Sequence changes in a minibinder against a bacterial AsnC family regulator

The target was a bacterial transcriptional regulator of the AsnC family, possibly a single domain of it. The site comprised an exposed β-strand, a neighboring helix and the adjoining loops.

Target sequence: MYKDLQLKIIERLRHDGRASLREIAQELDTSATTVSKHVERLEEQGILRGFKPILDYSKLGFPITIVTQIKAKGNLIPKIVETLKQDDCLTHVYEITGEFDILAIGKFRDQESMNREIKRLLGHPAIEETNTSVVLSIVKEDAEIRLQ

Starting binder, 70 residues: GRLEKLSPRLRKLLRNMLRMRKLEPGWSFNVVRKSGEVLSYKTADQVKEWVEKNPEDVEDLFISNHLKKQ

Computed backbone of the complex, before any changes:
């Protein structure tokens, strides 16, 4: 369970990751030293994993999004997971239950690059089957949920 | 305008599907009928033609590729 102040610091940083510790301290009626100690603790606990810009990949020239499910051979899932960790076309990779073993989300510049990646995946010796859908509409792509 | 009978959501999906015209073999362009039946075509234009003739019978649209090793 997070302390109330730690939660407020998290919420402020979620709103603006560029907020200074002094700015946060002023808003929460506390010292910059106190905020700094809480941020340090959040980092040590692995709750705060870092800061990255939030990007619109379509505006960056990657307008194609796919969702692909992958069925792997028997006990080869650890091998394919390792390969997929290194795959720069994929923004998310999950081990799942059911008929398929892995669900991944990919972003591409064009149809050619998308098709090349799908062919490359099926060519992997650990992969038996792929089932891919093109995302026709991105309704929400936030990394945030309600914390309370 | 037979497409005007589609909901705004379905018109958006069809428009975006048409941006993906004529994919390589293995891709299908699909219409889900109100009955639940899925009609699969090789091109977005084939979907457009069907939807234009049957706009009130469209439940959903999607593009898929399902590949298995032999």

The binder's third strand paired with the target strand around Thr130 to Val134, while its first helix and the following loop lay alongside. The effect of each mutation was inferred from predicted structures, so structures and outcomes alike were computed, not measured. In each round a script mutated the incumbent, the best binder up to that point.

1. Asn65→Gln lengthened a third-strand residue whose backbone hydrogen-bonded to that of target Thr132. Predicted affinity increased, and the variant became the incumbent. Gln65 kept the same bond, while binder His66 stopped packing against target Glu129. The contacts did not explain the gain, although glutamine generally suits strands better than asparagine.

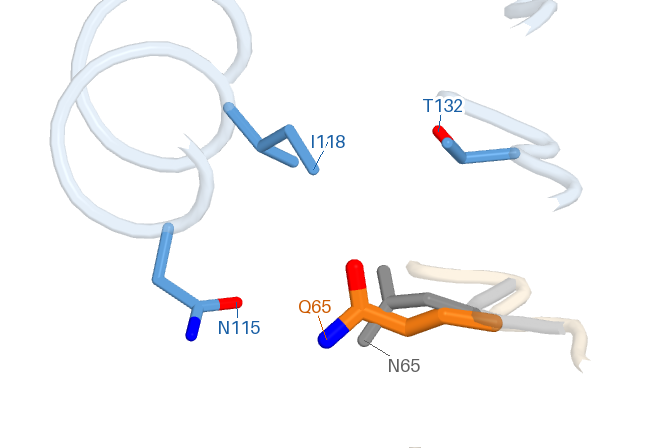
Asn65→Gln near target Asn115, Ile118 and Thr132, with the old side chain gray, the new one orange and target residues blue. Dashes in these pictures mark polar contacts in a single prediction; the text goes by what most predictions agree on, which may be fewer bonds.

2. Ser64→Glu replaced a strand residue that only grazed target Thr132 and Ser133. Predicted binding was essentially unchanged, and serine stayed. The glutamate also brushed target Asn131 but formed no firm contact.

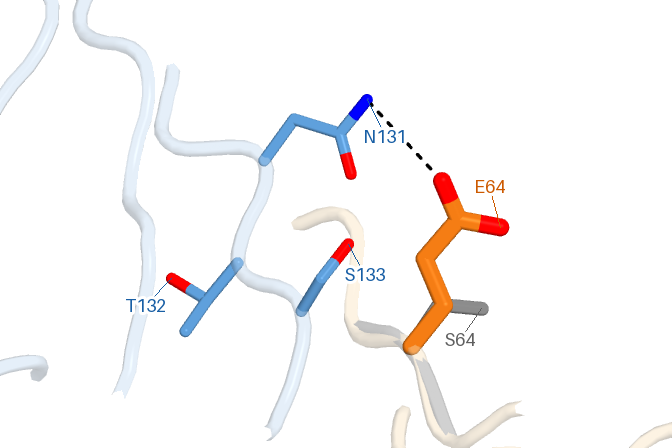
Ser64→Glu with target Asn131, Thr132 and Ser133.

3. Trp27→Gly removed a loop side chain that lay against target Met114, Ile118, Thr132 and Val134 and hydrogen-bonded to Asn115. The variant was predicted to bind far more weakly and was discarded. The complex could no longer be modelled with confidence, suggesting that the indole anchored the binder between the target's helix and strand.

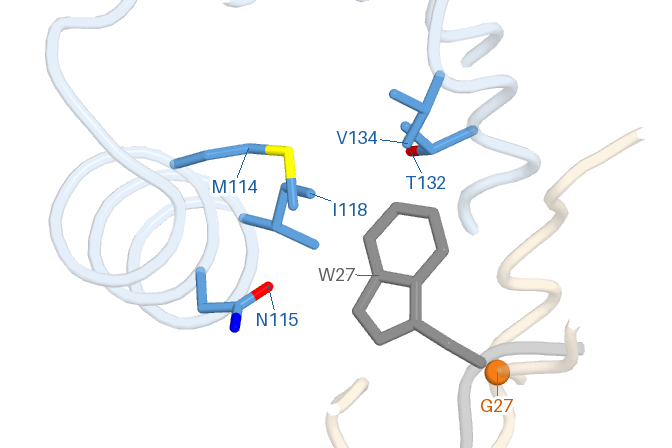
Trp27→Gly with target Met114, Asn115, Ile118, Thr132 and Val134.

4. Gln65→Glu introduced a charge at the position paired with the backbone of target Thr132. This was expected to hurt, so glutamine was retained. The pairing survived, and binder Leu23 gained a backbone hydrogen bond to target Gln111. Contacts thus offered no explanation, but a carboxylate may have been costly to shelter near target Ile118.

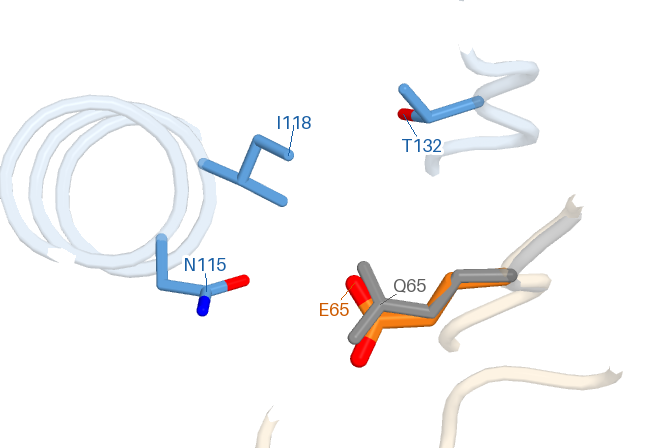
Gln65→Glu with target Asn115, Ile118 and Thr132.

5. Met20→Tyr altered a loop residue resting on target Ile64, Gln111 and Val134. The mutant was predicted to bind more tightly and took over as incumbent. Tyr20 kept these partners and added a hydrogen bond from its backbone to Gln111. The rigid ring probably covered this largely nonpolar patch better than flexible methionine.

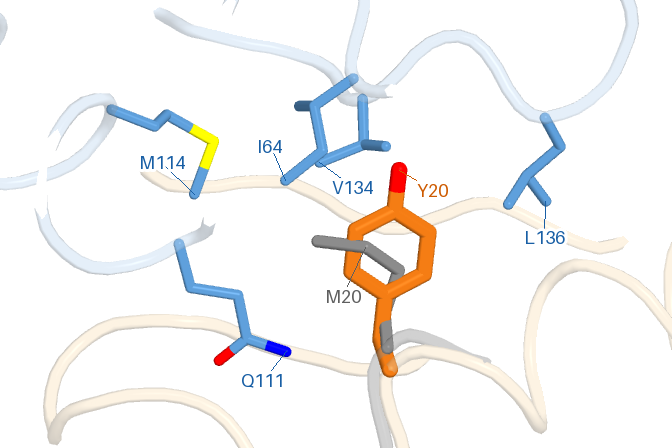
Met20→Tyr with target Ile64, Gln111, Met114, Val134 and Leu136.

6. Lys68→Arg exchanged basic residues at a strand position that packed against target Glu129. Predicted affinity held level, and the incumbent stood. Arginine added a salt bridge to Glu129, but exposed ion pairs often return little once the cost of displacing water is paid.

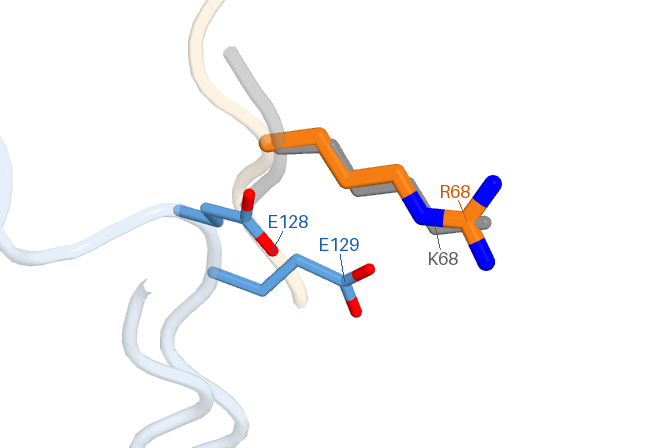
Lys68→Arg with target Glu128 and Glu129.

7. Glu59→Gln neutralized a third-strand residue with no persistent target contact. It was expected neither to help nor to hurt and was not adopted. Gln59 likewise stayed clear of the target. The backbone bond from binder Tyr20 to target Gln111 disappeared, suggesting that it mattered little.

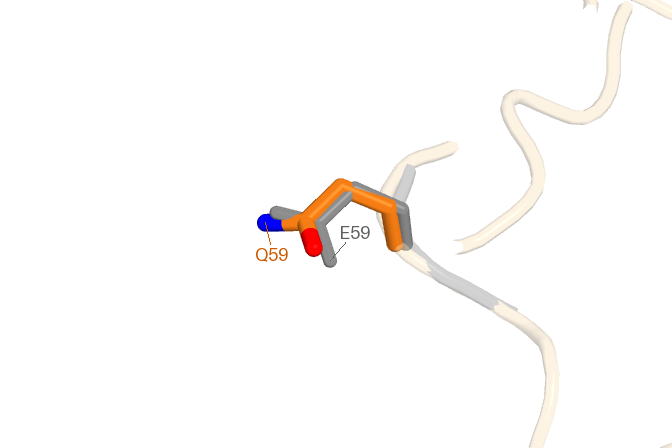
Glu59→Gln, with no target residue near enough to be drawn.

8. Leu61→Arg changed a strand residue in only glancing contact with target Leu136. Predicted affinity fell sharply, and leucine was kept. Arg61 packed against Leu136, but binder Leu13 and Met17 no longer did, and the Tyr20 backbone bond was lost. The long, charged side chain probably disrupted the hydrophobic cluster around Leu136.

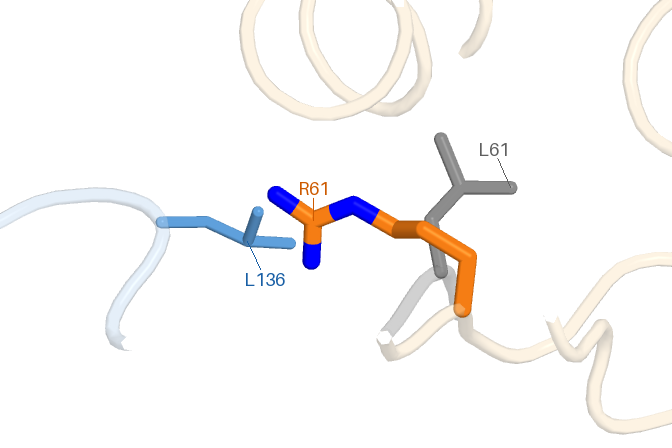
Leu61→Arg with target Leu136.

9. Asn16→Asp modified a first-helix residue that packed against target Leu136 and hydrogen-bonded to its backbone. Weaker binding was predicted, and the mutation was dropped. Asp16 retained the packing but not the hydrogen bond, and the Tyr20 backbone bond also went. Asparagine probably donated to a backbone carbonyl, which a carboxylate cannot do.

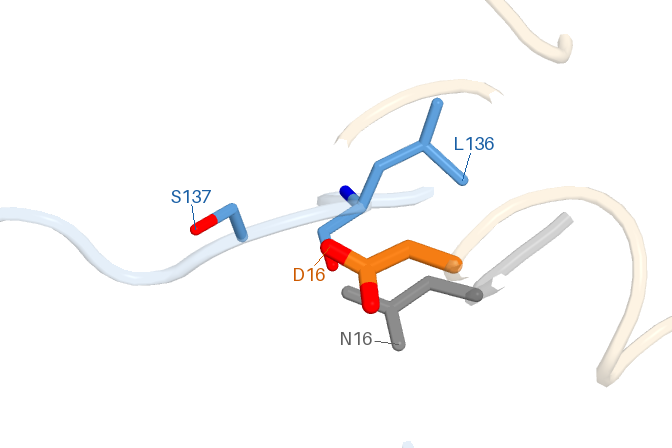
Asn16→Asp with target Leu136 and Ser137.

10. Asn16→Val placed a nonpolar residue at the same contact with target Leu136. This was expected to hurt severely, leaving the incumbent in place. Valine packed against Leu136 without a hydrogen bond, and binder Met17 lost its contact there. Beyond lacking a donor, the β-branched side chain may have sat poorly in the helix.

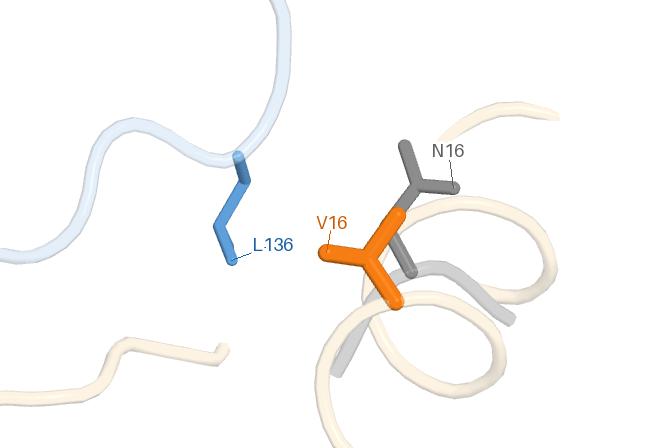
Asn16→Val with target Leu136.

11. Lys69→Glu reversed a charge near the binder's C-terminus. The lysine had packed against target Leu122, hydrogen-bonded to the backbone of Leu122, His124 and Ile127, and paired its own backbone with Glu128. Predicted affinity decreased, so lysine remained. Glu69 kept the pairing and formed a salt bridge with target Lys73, but lost the other contacts; the Tyr20 backbone bond was also absent. The lysine's ammonium group had probably capped the carbonyls at the end of the target helix.

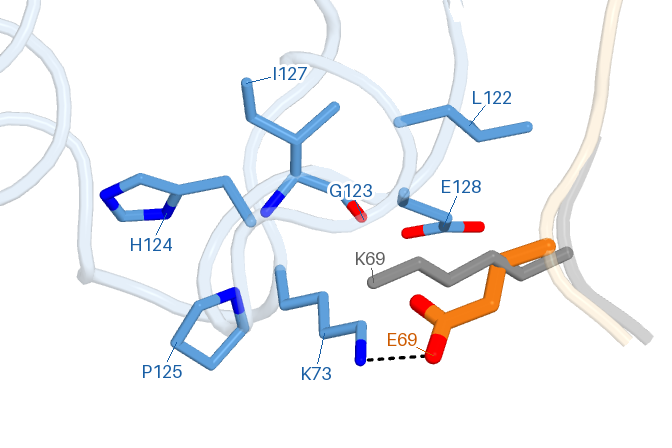
Lys69→Glu with target Lys73, Leu122, His124, Ile127 and Glu128.

12. Leu67→Trp enlarged a strand residue that touched target Leu122 and paired with the backbone of Thr130. The prediction scarcely moved, and leucine was retained. Trp67 additionally reached target Ile127 and Glu129, while binder Lys69 traded its bond to target Leu122 for one to Pro125. Binder Asn16 lost its packing and Tyr20 its backbone bond, so gains and losses may have cancelled.

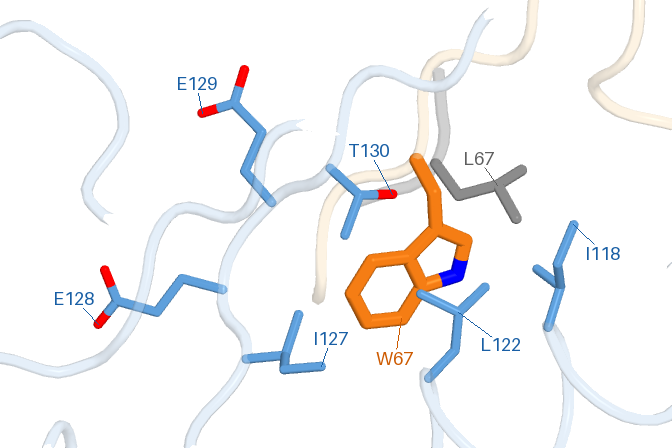
Leu67→Trp with target Leu122, Ile127, Glu129 and Thr130.

13. Leu13→Val shortened a first-helix side chain that leaned on target Leu136. The variant was predicted to bind more weakly and was set aside. Val13 still touched Leu136, as binder Tyr20 now did, though without its backbone bond to target Gln111. Valine probably filled the space less well, and it is a poorer helix former.

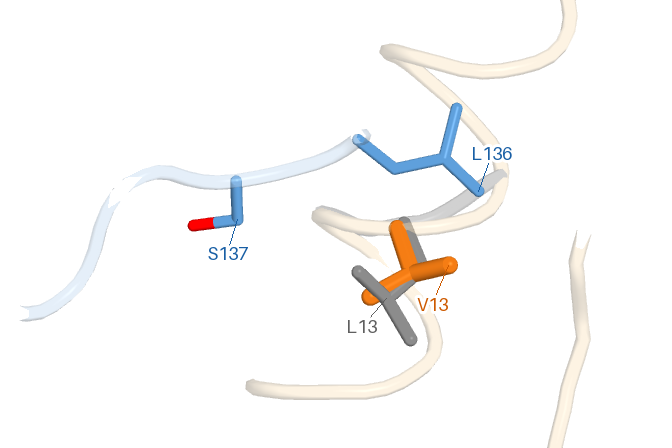
Leu13→Val with target Leu136 and Ser137.

14. Phe62→Ile replaced a strand residue at the fringe of target Leu136. No appreciable change in affinity was predicted, and phenylalanine stayed. Ile62 made no lasting target contact, and the Tyr20 backbone bond again vanished without evident cost. The ring seemingly contributed little to the interface.

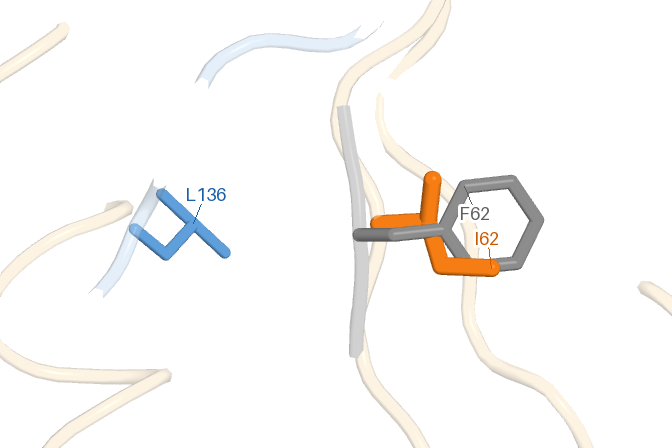
Phe62→Ile with target Leu136.

15. Glu24→Tyr altered a loop residue that packed against target Asn115 and formed a salt bridge with Lys119. A large decrease in affinity was predicted, and the variant was not kept. Tyr24 lost both partners and settled on target Met114 and Val134. Binder Trp27 had used that surface, so the new ring may have competed with it and shifted the loop.

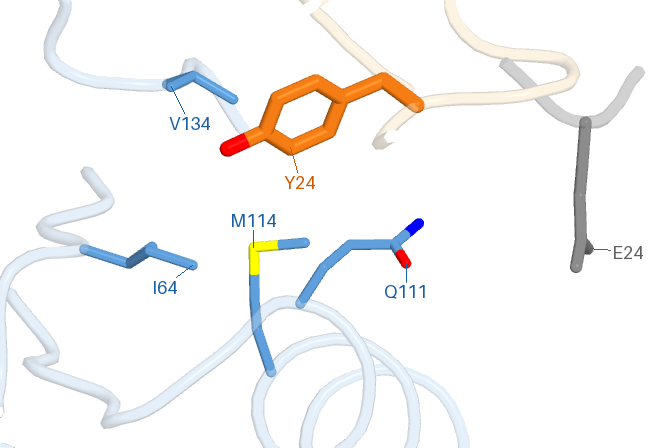
Glu24→Tyr with target Ile64, Gln111, Met114 and Val134, the old binder being overlaid on the new pose.

16. Lys22→Leu changed a loop residue that lightly brushed target Gln111. It was expected to help, and this variant became the incumbent. Leu22 packed against Gln111, which now bonded to the backbone of binder Arg19 and Arg21 instead of Tyr20. Binder Leu23 left Gln111, and binder Glu24 exchanged its salt bridge with target Lys119 for a hydrogen bond to Asn115. The gain probably reflected a better-seated loop as well as the leucine's own contact.

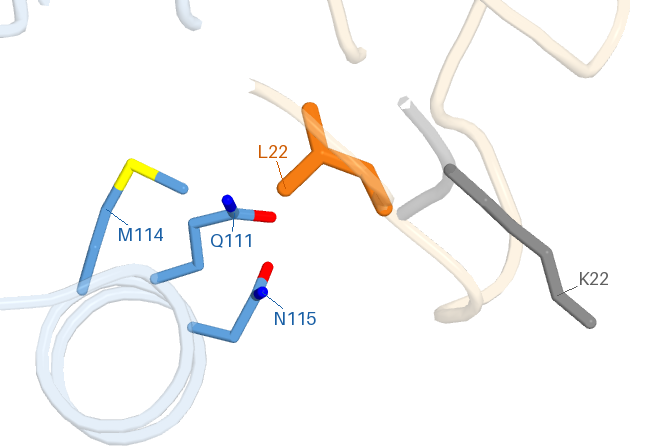
Lys22→Leu with target Gln111, Met114 and Asn115, the old binder being overlaid on the new pose.

17. Lys68→Arg was applied to the new incumbent, in which the lysine still lay against target Glu129. Predicted binding again stayed about the same, and lysine was kept. The salt bridge to Glu129 reappeared, presumably too exposed to add much.

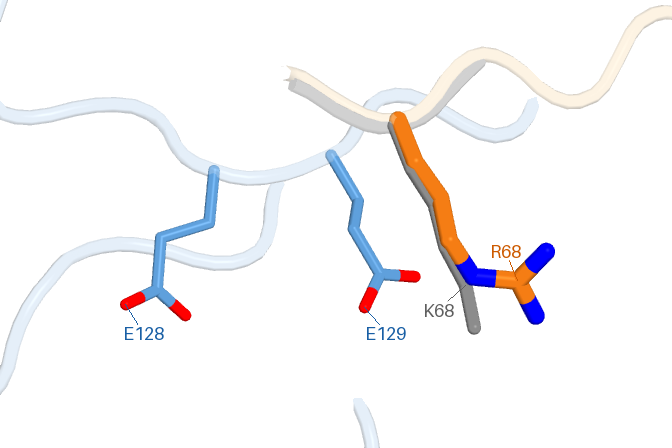
Lys68→Arg in the Leu22 background, with target Glu128 and Glu129.

18. Lys69→Tyr put a ring in place of the side chain bonded to the backbone of target Leu122, His124 and Ile127. Predicted affinity declined, and the incumbent was unchanged. Tyr69 preserved the packing on Leu122 and the pairing with Glu128 but lost the side-chain hydrogen bonds. As with glutamate, the missing ammonium cap was the likely cause.

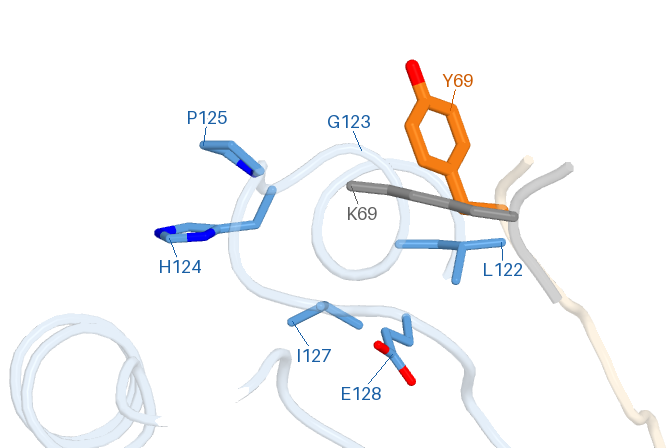
Lys69→Tyr with target Leu122, His124, Ile127 and Glu128.

The best design overall came from round 16 and carried Met20→Tyr, Lys22→Leu and Asn65→Gln. It was predicted to bind far more tightly than the starting binder, with a confidently modelled interface.

Final binder: GRLEKLSPRLRKLLRNMLRYRLLEPGWSFNVVRKSGEVLSYKTADQVKEWVEKNPEDVEDLFISQHLKKQ

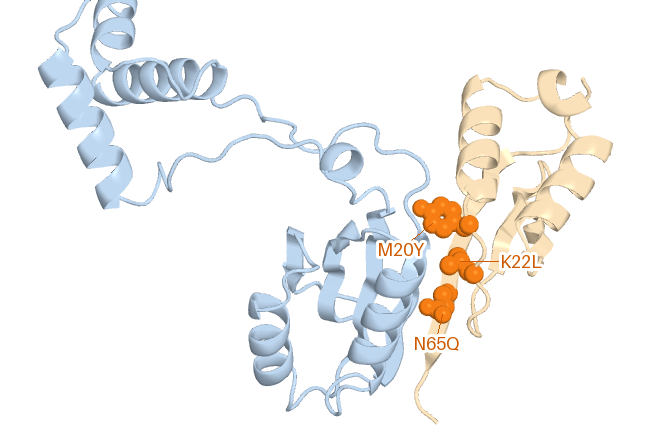
The final complex, with the target pale blue, the binder pale orange and side chains differing from the start as orange spheres.

The predictions favored a binder whose residues 63, 65, 67 and 69 paired through their backbone with target Val134, Thr132, Thr130 and Glu128. Glutamine was preferred to asparagine or glutamate at binder position 65, and lysine at 69 supplied hydrogen bonds to the end of the target helix. In the binder's loop, the favored residues were Trp27 between the target's helix and strand, Tyr20 over target Ile64 and Val134, Leu22 against target Gln111, and Glu24 beside target Asn115. Around target Leu136, the models preferred leucine at binder positions 13 and 61 and a hydrogen-bond donor, asparagine, at 16.

The changes to avoid, by these predictions, were stripping the Trp27 side chain, placing a ring at 24, introducing charge at 61 or 65, shortening Leu13, and removing the donors at 16 or 69. Extra bulk at 67, a salt bridge from 68 and the substitutions tried at 59, 62 and 64 brought no predicted benefit.